How does a protein grip a surface made largely of β-strands? Strands offer backbone groups that need precisely placed hydrogen-bond partners, while their side chains mix greasy patches with charges and amides. A binder has to satisfy both at once. Our target is a carboxypeptidase regulatory-like domain-containing protein from Isosphaeraceae, possibly a single domain of it, and our binder is a nanobody. Every structure and every effect on binding here is a computational prediction, with nothing measured.

The target: MKLDVILFSVVGLFAFGCGDETSGPAIYPISGKVLVDGRPAAKAQVSFHALNGPGGETLQPIAIAEADGSFRPSTRFSHDGAPAGNYVVTVVWPKVNLDHGEEVAGPDLLRGKYSDPARSGLTATIKEGENTLPPFQLKTSR

The starting nanobody: QVQLVETGGGLVQPGGSLRLSCTASGFSISDYAMTWYRQAPGKQRELVAVINASGSYTNYTDSVRGRFTISRDNTKNMVYLQMNSLKPEDTAVYYCNVYGFNSWGQGTQVTVSS

Numbering runs sequentially along each chain, without an antibody scheme. All mutations are in the nanobody, and each design is compared with the parent, the best design so far.

## Design 1: V98G

We begin in CDR3, where Val98 rests against the target's Ala105. Replacing it with glycine is disfavored by the calculation, and no reliable binding pose emerges. Glycine removes a small hydrophobic contact and loosens the backbone, either of which could unsettle the loop.

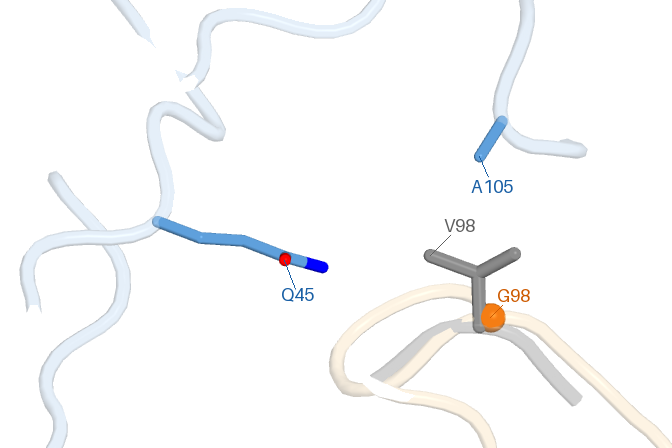
V98G near the target's Gln45 and Ala105, with the old side chain in gray, the new residue in orange and target residues in blue. Here and below, any dashes link polar atoms that lie close in one sampled model; the discussion ignores those that don't recur across predictions.

## Design 2: Y99I+F101M

Also in CDR3, Tyr99 lies against the target's Ile62 and Ile64, and its backbone hydrogen-bonds to Gln45. Phe101 nestles among the target's Lys43, Pro94, Val96, Glu103, Val104 and Ala105.

The calculation disfavors the pair and cannot place the nanobody with confidence. Both replacements are hydrophobic, so the loss may be one of flat aromatic shape, though we cannot divide the blame.

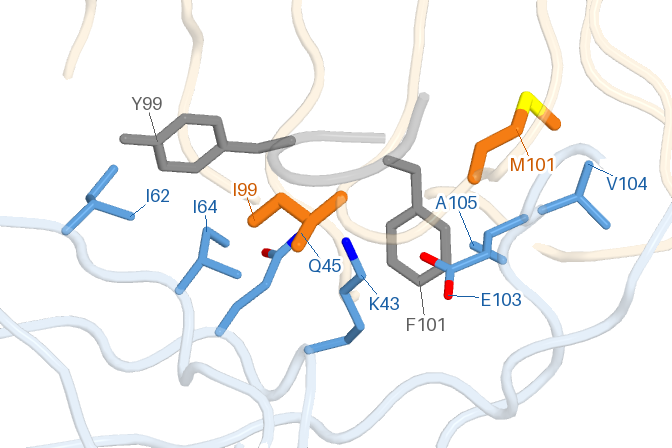
Y99I+F101M overlaid on the parent's pose, with the target's Lys43, Gln45, Ile62, Ile64 and Glu103 to Ala105.

## Design 3: G100L

Between those aromatics, Gly100 makes a backbone hydrogen bond to the target's Lys43. Leucine here is disfavored, leaving the pose uncertain. There may be no room for a side chain, or the loop may need a conformation that comes easily only to glycine.

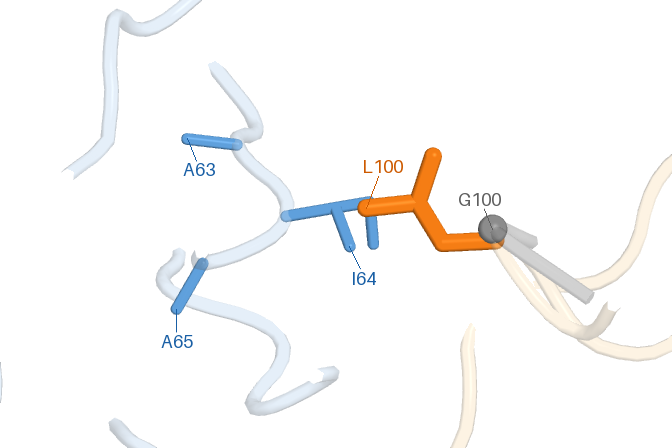
G100L overlaid on the parent's pose, beside the target's Ala63, Ile64 and Ala65.

## Design 4: N52G+N102G

Asn52 in CDR2 hydrogen-bonds to the target's Gln60, while Asn102 in CDR3 only grazes its Glu102 and Glu103. This design is favored by the calculation and becomes the parent.

Gly52 has no consistent contact, but Gly102 forms a backbone-to-backbone hydrogen bond with the target's Glu103. Meanwhile, the nanobody's Tyr57 loses its bond to the Thr75 backbone, and its Ser103 stops packing on Val104. Glycine may let CDR3 settle against the target strand, although neither mutation is tested alone.

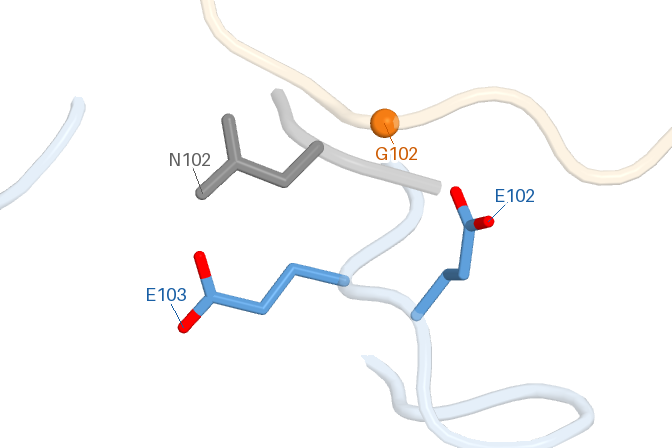
N102G beside the target's Glu102 and Glu103.

## Design 5: V50Y+F101I

Val50 in CDR2 has no regular contact with the target, whereas Phe101 still occupies its niche by the target's Pro94 and Val96. The calculation strongly disfavors this combination, and no trustworthy pose remains. Branched isoleucine may fit poorly where a ring sat, but the bulky tyrosine could also contribute.

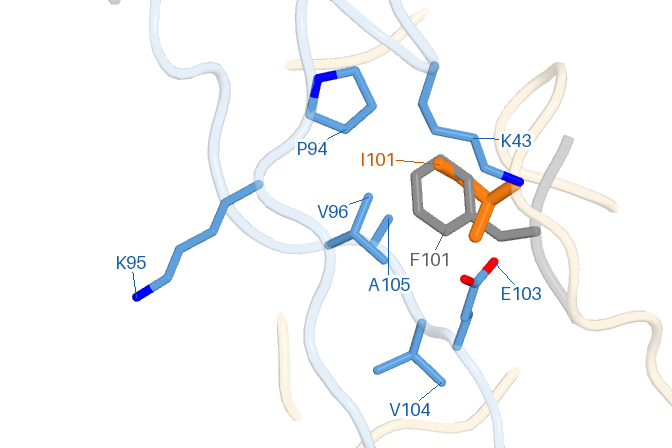
F101I among the target's Lys43, Pro94 to Val96 and Glu103 to Ala105.

## Design 6: F101L

Now Phe101 changes alone, in that same niche between two target strands. Leucine is strongly disfavored, with no dependable pose. Since nothing else changes, we can infer that hydrophobicity is not enough: this site seems to need the ring's breadth and flatness.

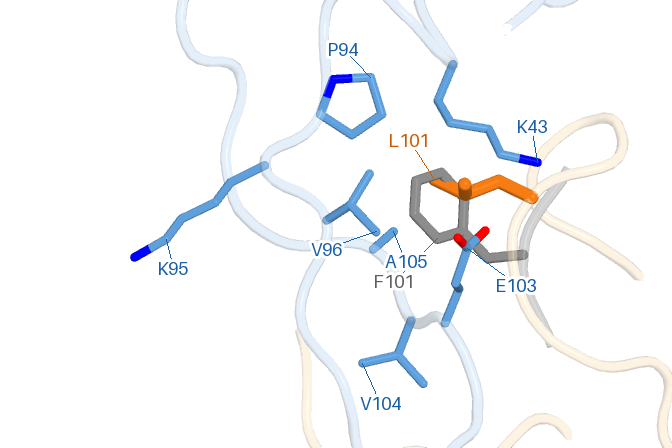
F101L with the target's Lys43, Pro94 to Val96 and Glu103 to Ala105.

## Design 7: D31S+G100K

Asp31 in CDR1 sits near a like charge, the target's Asp108, and Gly100 bonds through its backbone to the target's Lys43. Together, these mutations are heavily disfavored by the calculation, which finds no convincing pose.

Removing a repulsion should help in principle. Given the leucine result, lysine at position 100 is the likelier problem, and any benefit of Ser31 stays hidden.

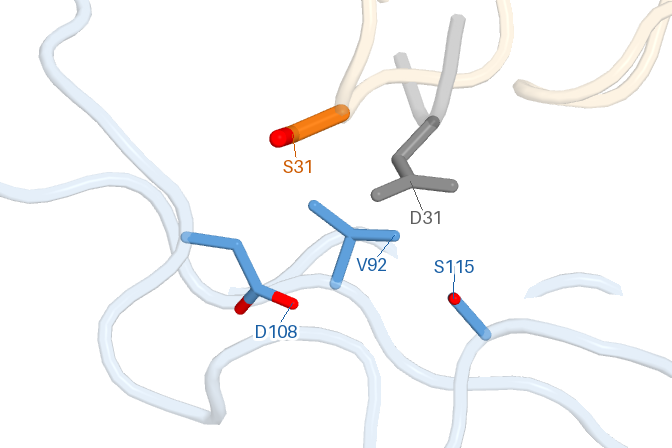
D31S near the target's Val92, Asp108 and Ser115.

## Design 8: Y32V+Y57L

Tyr32 in CDR1 covers the target's Val92 and Pro94 and hydrogen-bonds to the backbone of Gly106 and Asp108. Tyr57 in CDR2 leans on the target's Gln60 and Ile62.

The calculation disfavors this design, and its placement is uncertain. Smaller aliphatic side chains probably cover these surfaces less well, but either mutation could be responsible.

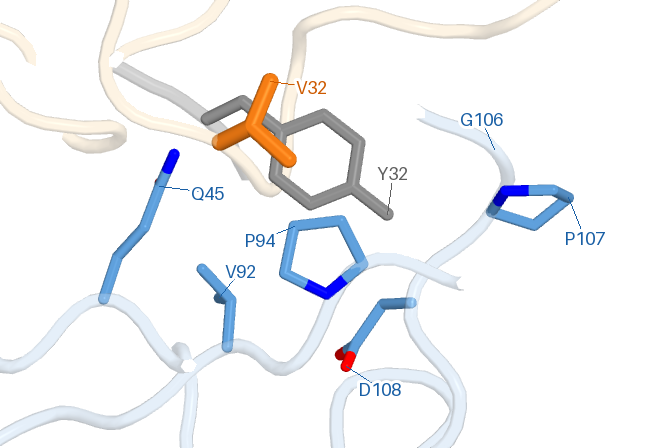
Y32V with the target's Gln45, Val92, Pro94 and Gly106 to Asp108.

## Design 9: Y32F+G100S

Here Tyr32, over the target's Val92 and Pro94, keeps its ring and loses its hydroxyl. Gly100, bonded to the target's Lys43, gains a small side chain.

Modest as they look, the changes are strongly disfavored, and no reliable pose survives. Position 100 is again a suspect, but this design alone cannot rule out the lost hydroxyl.

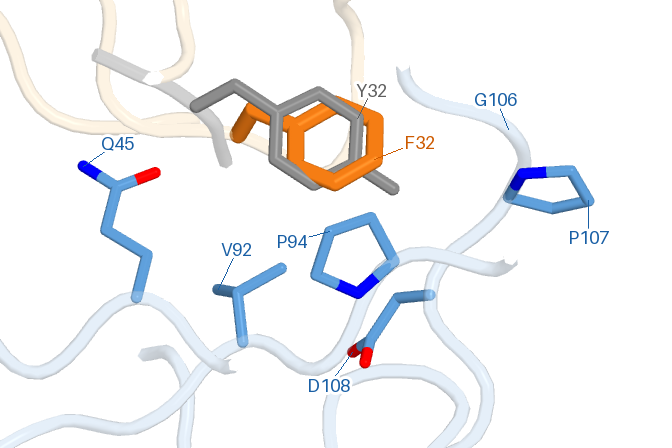
Y32F beside the target's Gln45, Val92, Pro94 and Gly106 to Asp108.

## Design 10: Y32F+S56D

The same mutation of Tyr32, with its bonds to the target's Gly106 and Asp108, now accompanies a change at Ser56 in CDR2, which brushes the target's Thr58 and Gln60. The calculation favors this pair, giving us a new parent.

The pose shifts. Phe32 loses the hydrogen bonds but packs against the target's Gln45, Val92, Pro94, Pro107 and Asp108. Asp56 only skims Thr58, and the nanobody's Tyr57 regains its bond to the Thr75 backbone. Broader ring packing may explain the gain, though neither mutation can claim it alone. The hydroxyl is dispensable here, which points to G100S as the trouble in design 9.

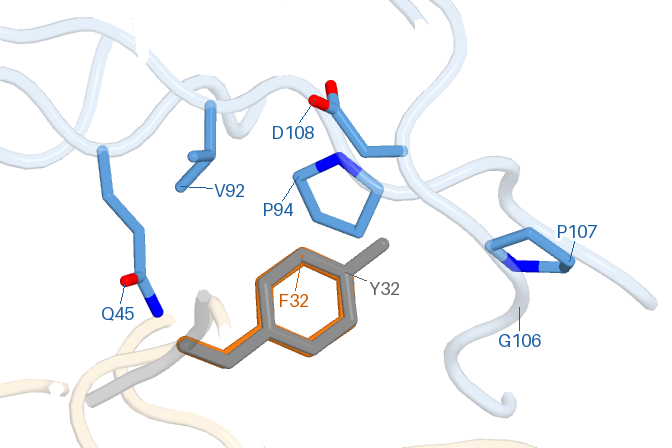
Y32F against the target's Gln45, Val92, Pro94 and Gly106 to Asp108.

## Design 11: G52A+S103T

Gly52 lies at the edge of contact with the target's Gln60, and Ser103 in CDR3 lightly touches its Glu102 and Glu103. Adding a methyl group to each is disfavored by the calculation.

Ala52 still grazes Gln60, and Thr103 grazes only Glu102. Such small contact changes do not explain the result.

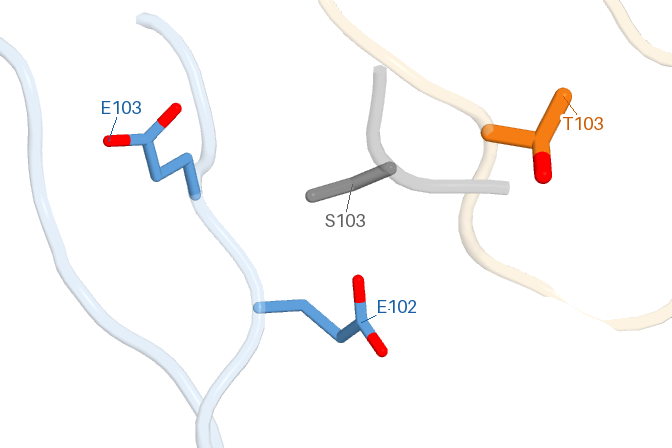
S103T beside the target's Glu102 and Glu103.

## Design 12: F27N

Phe27 in CDR1 presses against the target's Ala105 and Gly106. Asparagine in its place is favored, and this design takes over as parent.

Asn27 contacts the target's Pro107, while Phe32 loses its packing on Gln45. The nanobody's N-terminus also engages: Gln1 rests on the target's Val104, and Val2 packs on Ala105 and pairs with it through a backbone hydrogen bond. The large ring may have been keeping the N-terminus from that strand.

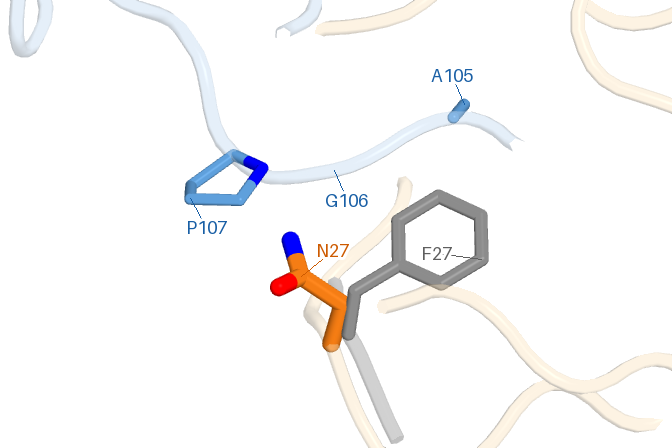
F27N near the target's Ala105, Gly106 and Pro107.

## Design 13: A53S

Ala53 in CDR2 makes no lasting contact with the target. The calculation is essentially indifferent to serine, so the parent stays. Ser53 finds no partner either, which probably accounts for the lack of effect.

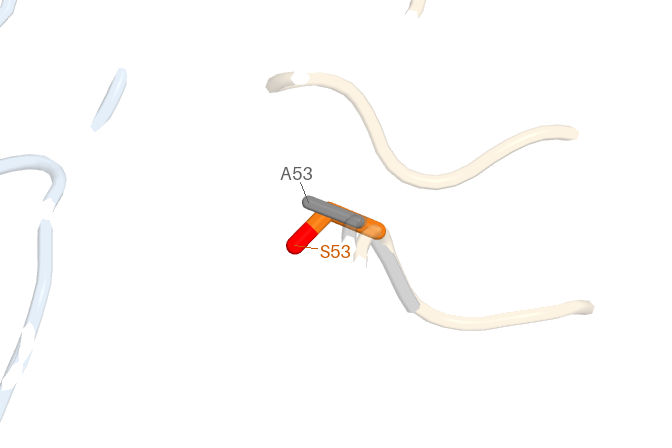
A53S, with no target residue close enough to draw.

## Design 14: T58P+F101D

Thr58 in the nanobody's CDR2 has no stable target contact, while Phe101 remains tucked against the target's Pro94, Val96 and their neighbors. This pair is strongly disfavored and yields no credible pose.

Aspartate would put a charge into a largely nonpolar niche, near the target's Glu103. Proline may also distort CDR2, so the causes are not separated.

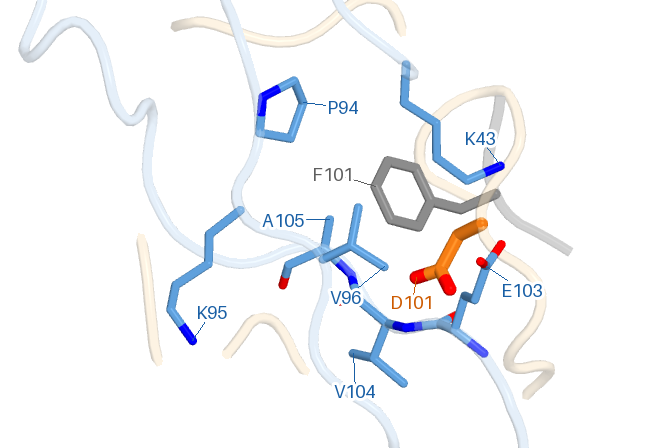
F101D overlaid on the parent's pose, among the target's Lys43, Pro94 to Val96 and Glu103 to Ala105.

## Design 15: A33F

Ala33 in CDR1 engages the target through a backbone hydrogen bond to Gln45. The calculation favors phenylalanine, and we carry it forward.

Phe33 keeps that bond and lays its ring against the target's Gln45, Val46, Ile62 and Ile64, apparently covering surface that alanine could not reach. As the pose shifts, Asp56 packs on the target's Gln60, Tyr57 packs on Thr75, and Gly102 regains its backbone bond with Glu103. In exchange, Phe32 leaves the target's Asp108, Tyr99 leaves Ile62, and Asn59 loses its bond to Thr75.

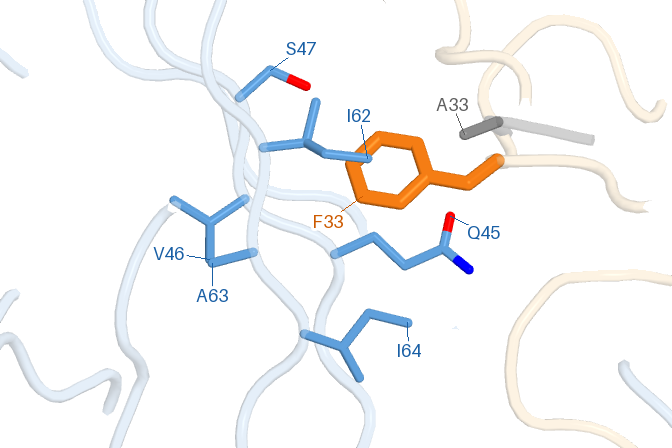
A33F against the target's Gln45 to Ser47 and Ile62 to Ile64.

## What the predictions favor

Design 15 is the best overall, carrying F27N+Y32F+A33F+N52G+S56D+N102G. It is strongly favored over the starting nanobody, and its interface is predicted with confidence.

Its sequence: QVQLVETGGGLVQPGGSLRLSCTASGNSISDFFMTWYRQAPGKQRELVAVIGASGDYTNYTDSVRGRFTISRDNTKNMVYLQMNSLKPEDTAVYYCNVYGFGSWGQGTQVTVSS

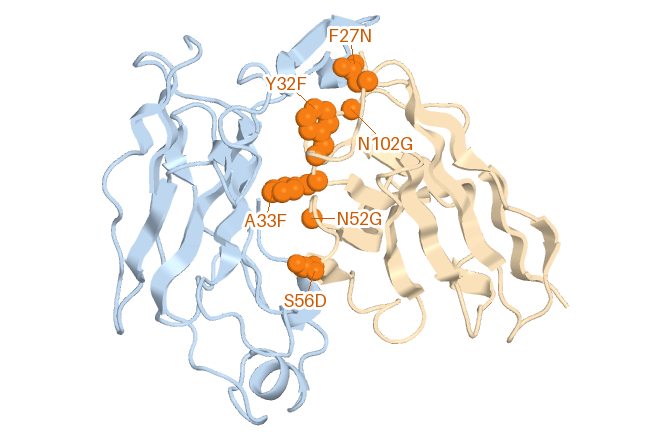
The final complex, with the target in pale blue, the nanobody in pale orange and side chains that differ from the start as orange spheres.

The predictions favor aromatic rings on this target's nonpolar patches. Phe101 fills the niche by the target's Pro94 and Val96, Phe32 covers Val92 and Pro94, and Phe33 reaches Ile62 and Ile64. Val98 is worth keeping against the target's Ala105, as are Tyr57 and Tyr99, though those tyrosines are only ever changed alongside another residue.

They also favor letting backbone meet the target's strands: nanobody positions 33 and 99 bond to Gln45, 100 to Lys43, 102 and 103 to Glu103, and 2 to Ala105. Glycine suits position 100 and, on less direct evidence, 102, while asparagine serves better than phenylalanine at 27.

The changes to avoid, by these predictions, are adding a side chain at 100, stripping the one at 98, and trading the ring at 101 for an aliphatic or charged group.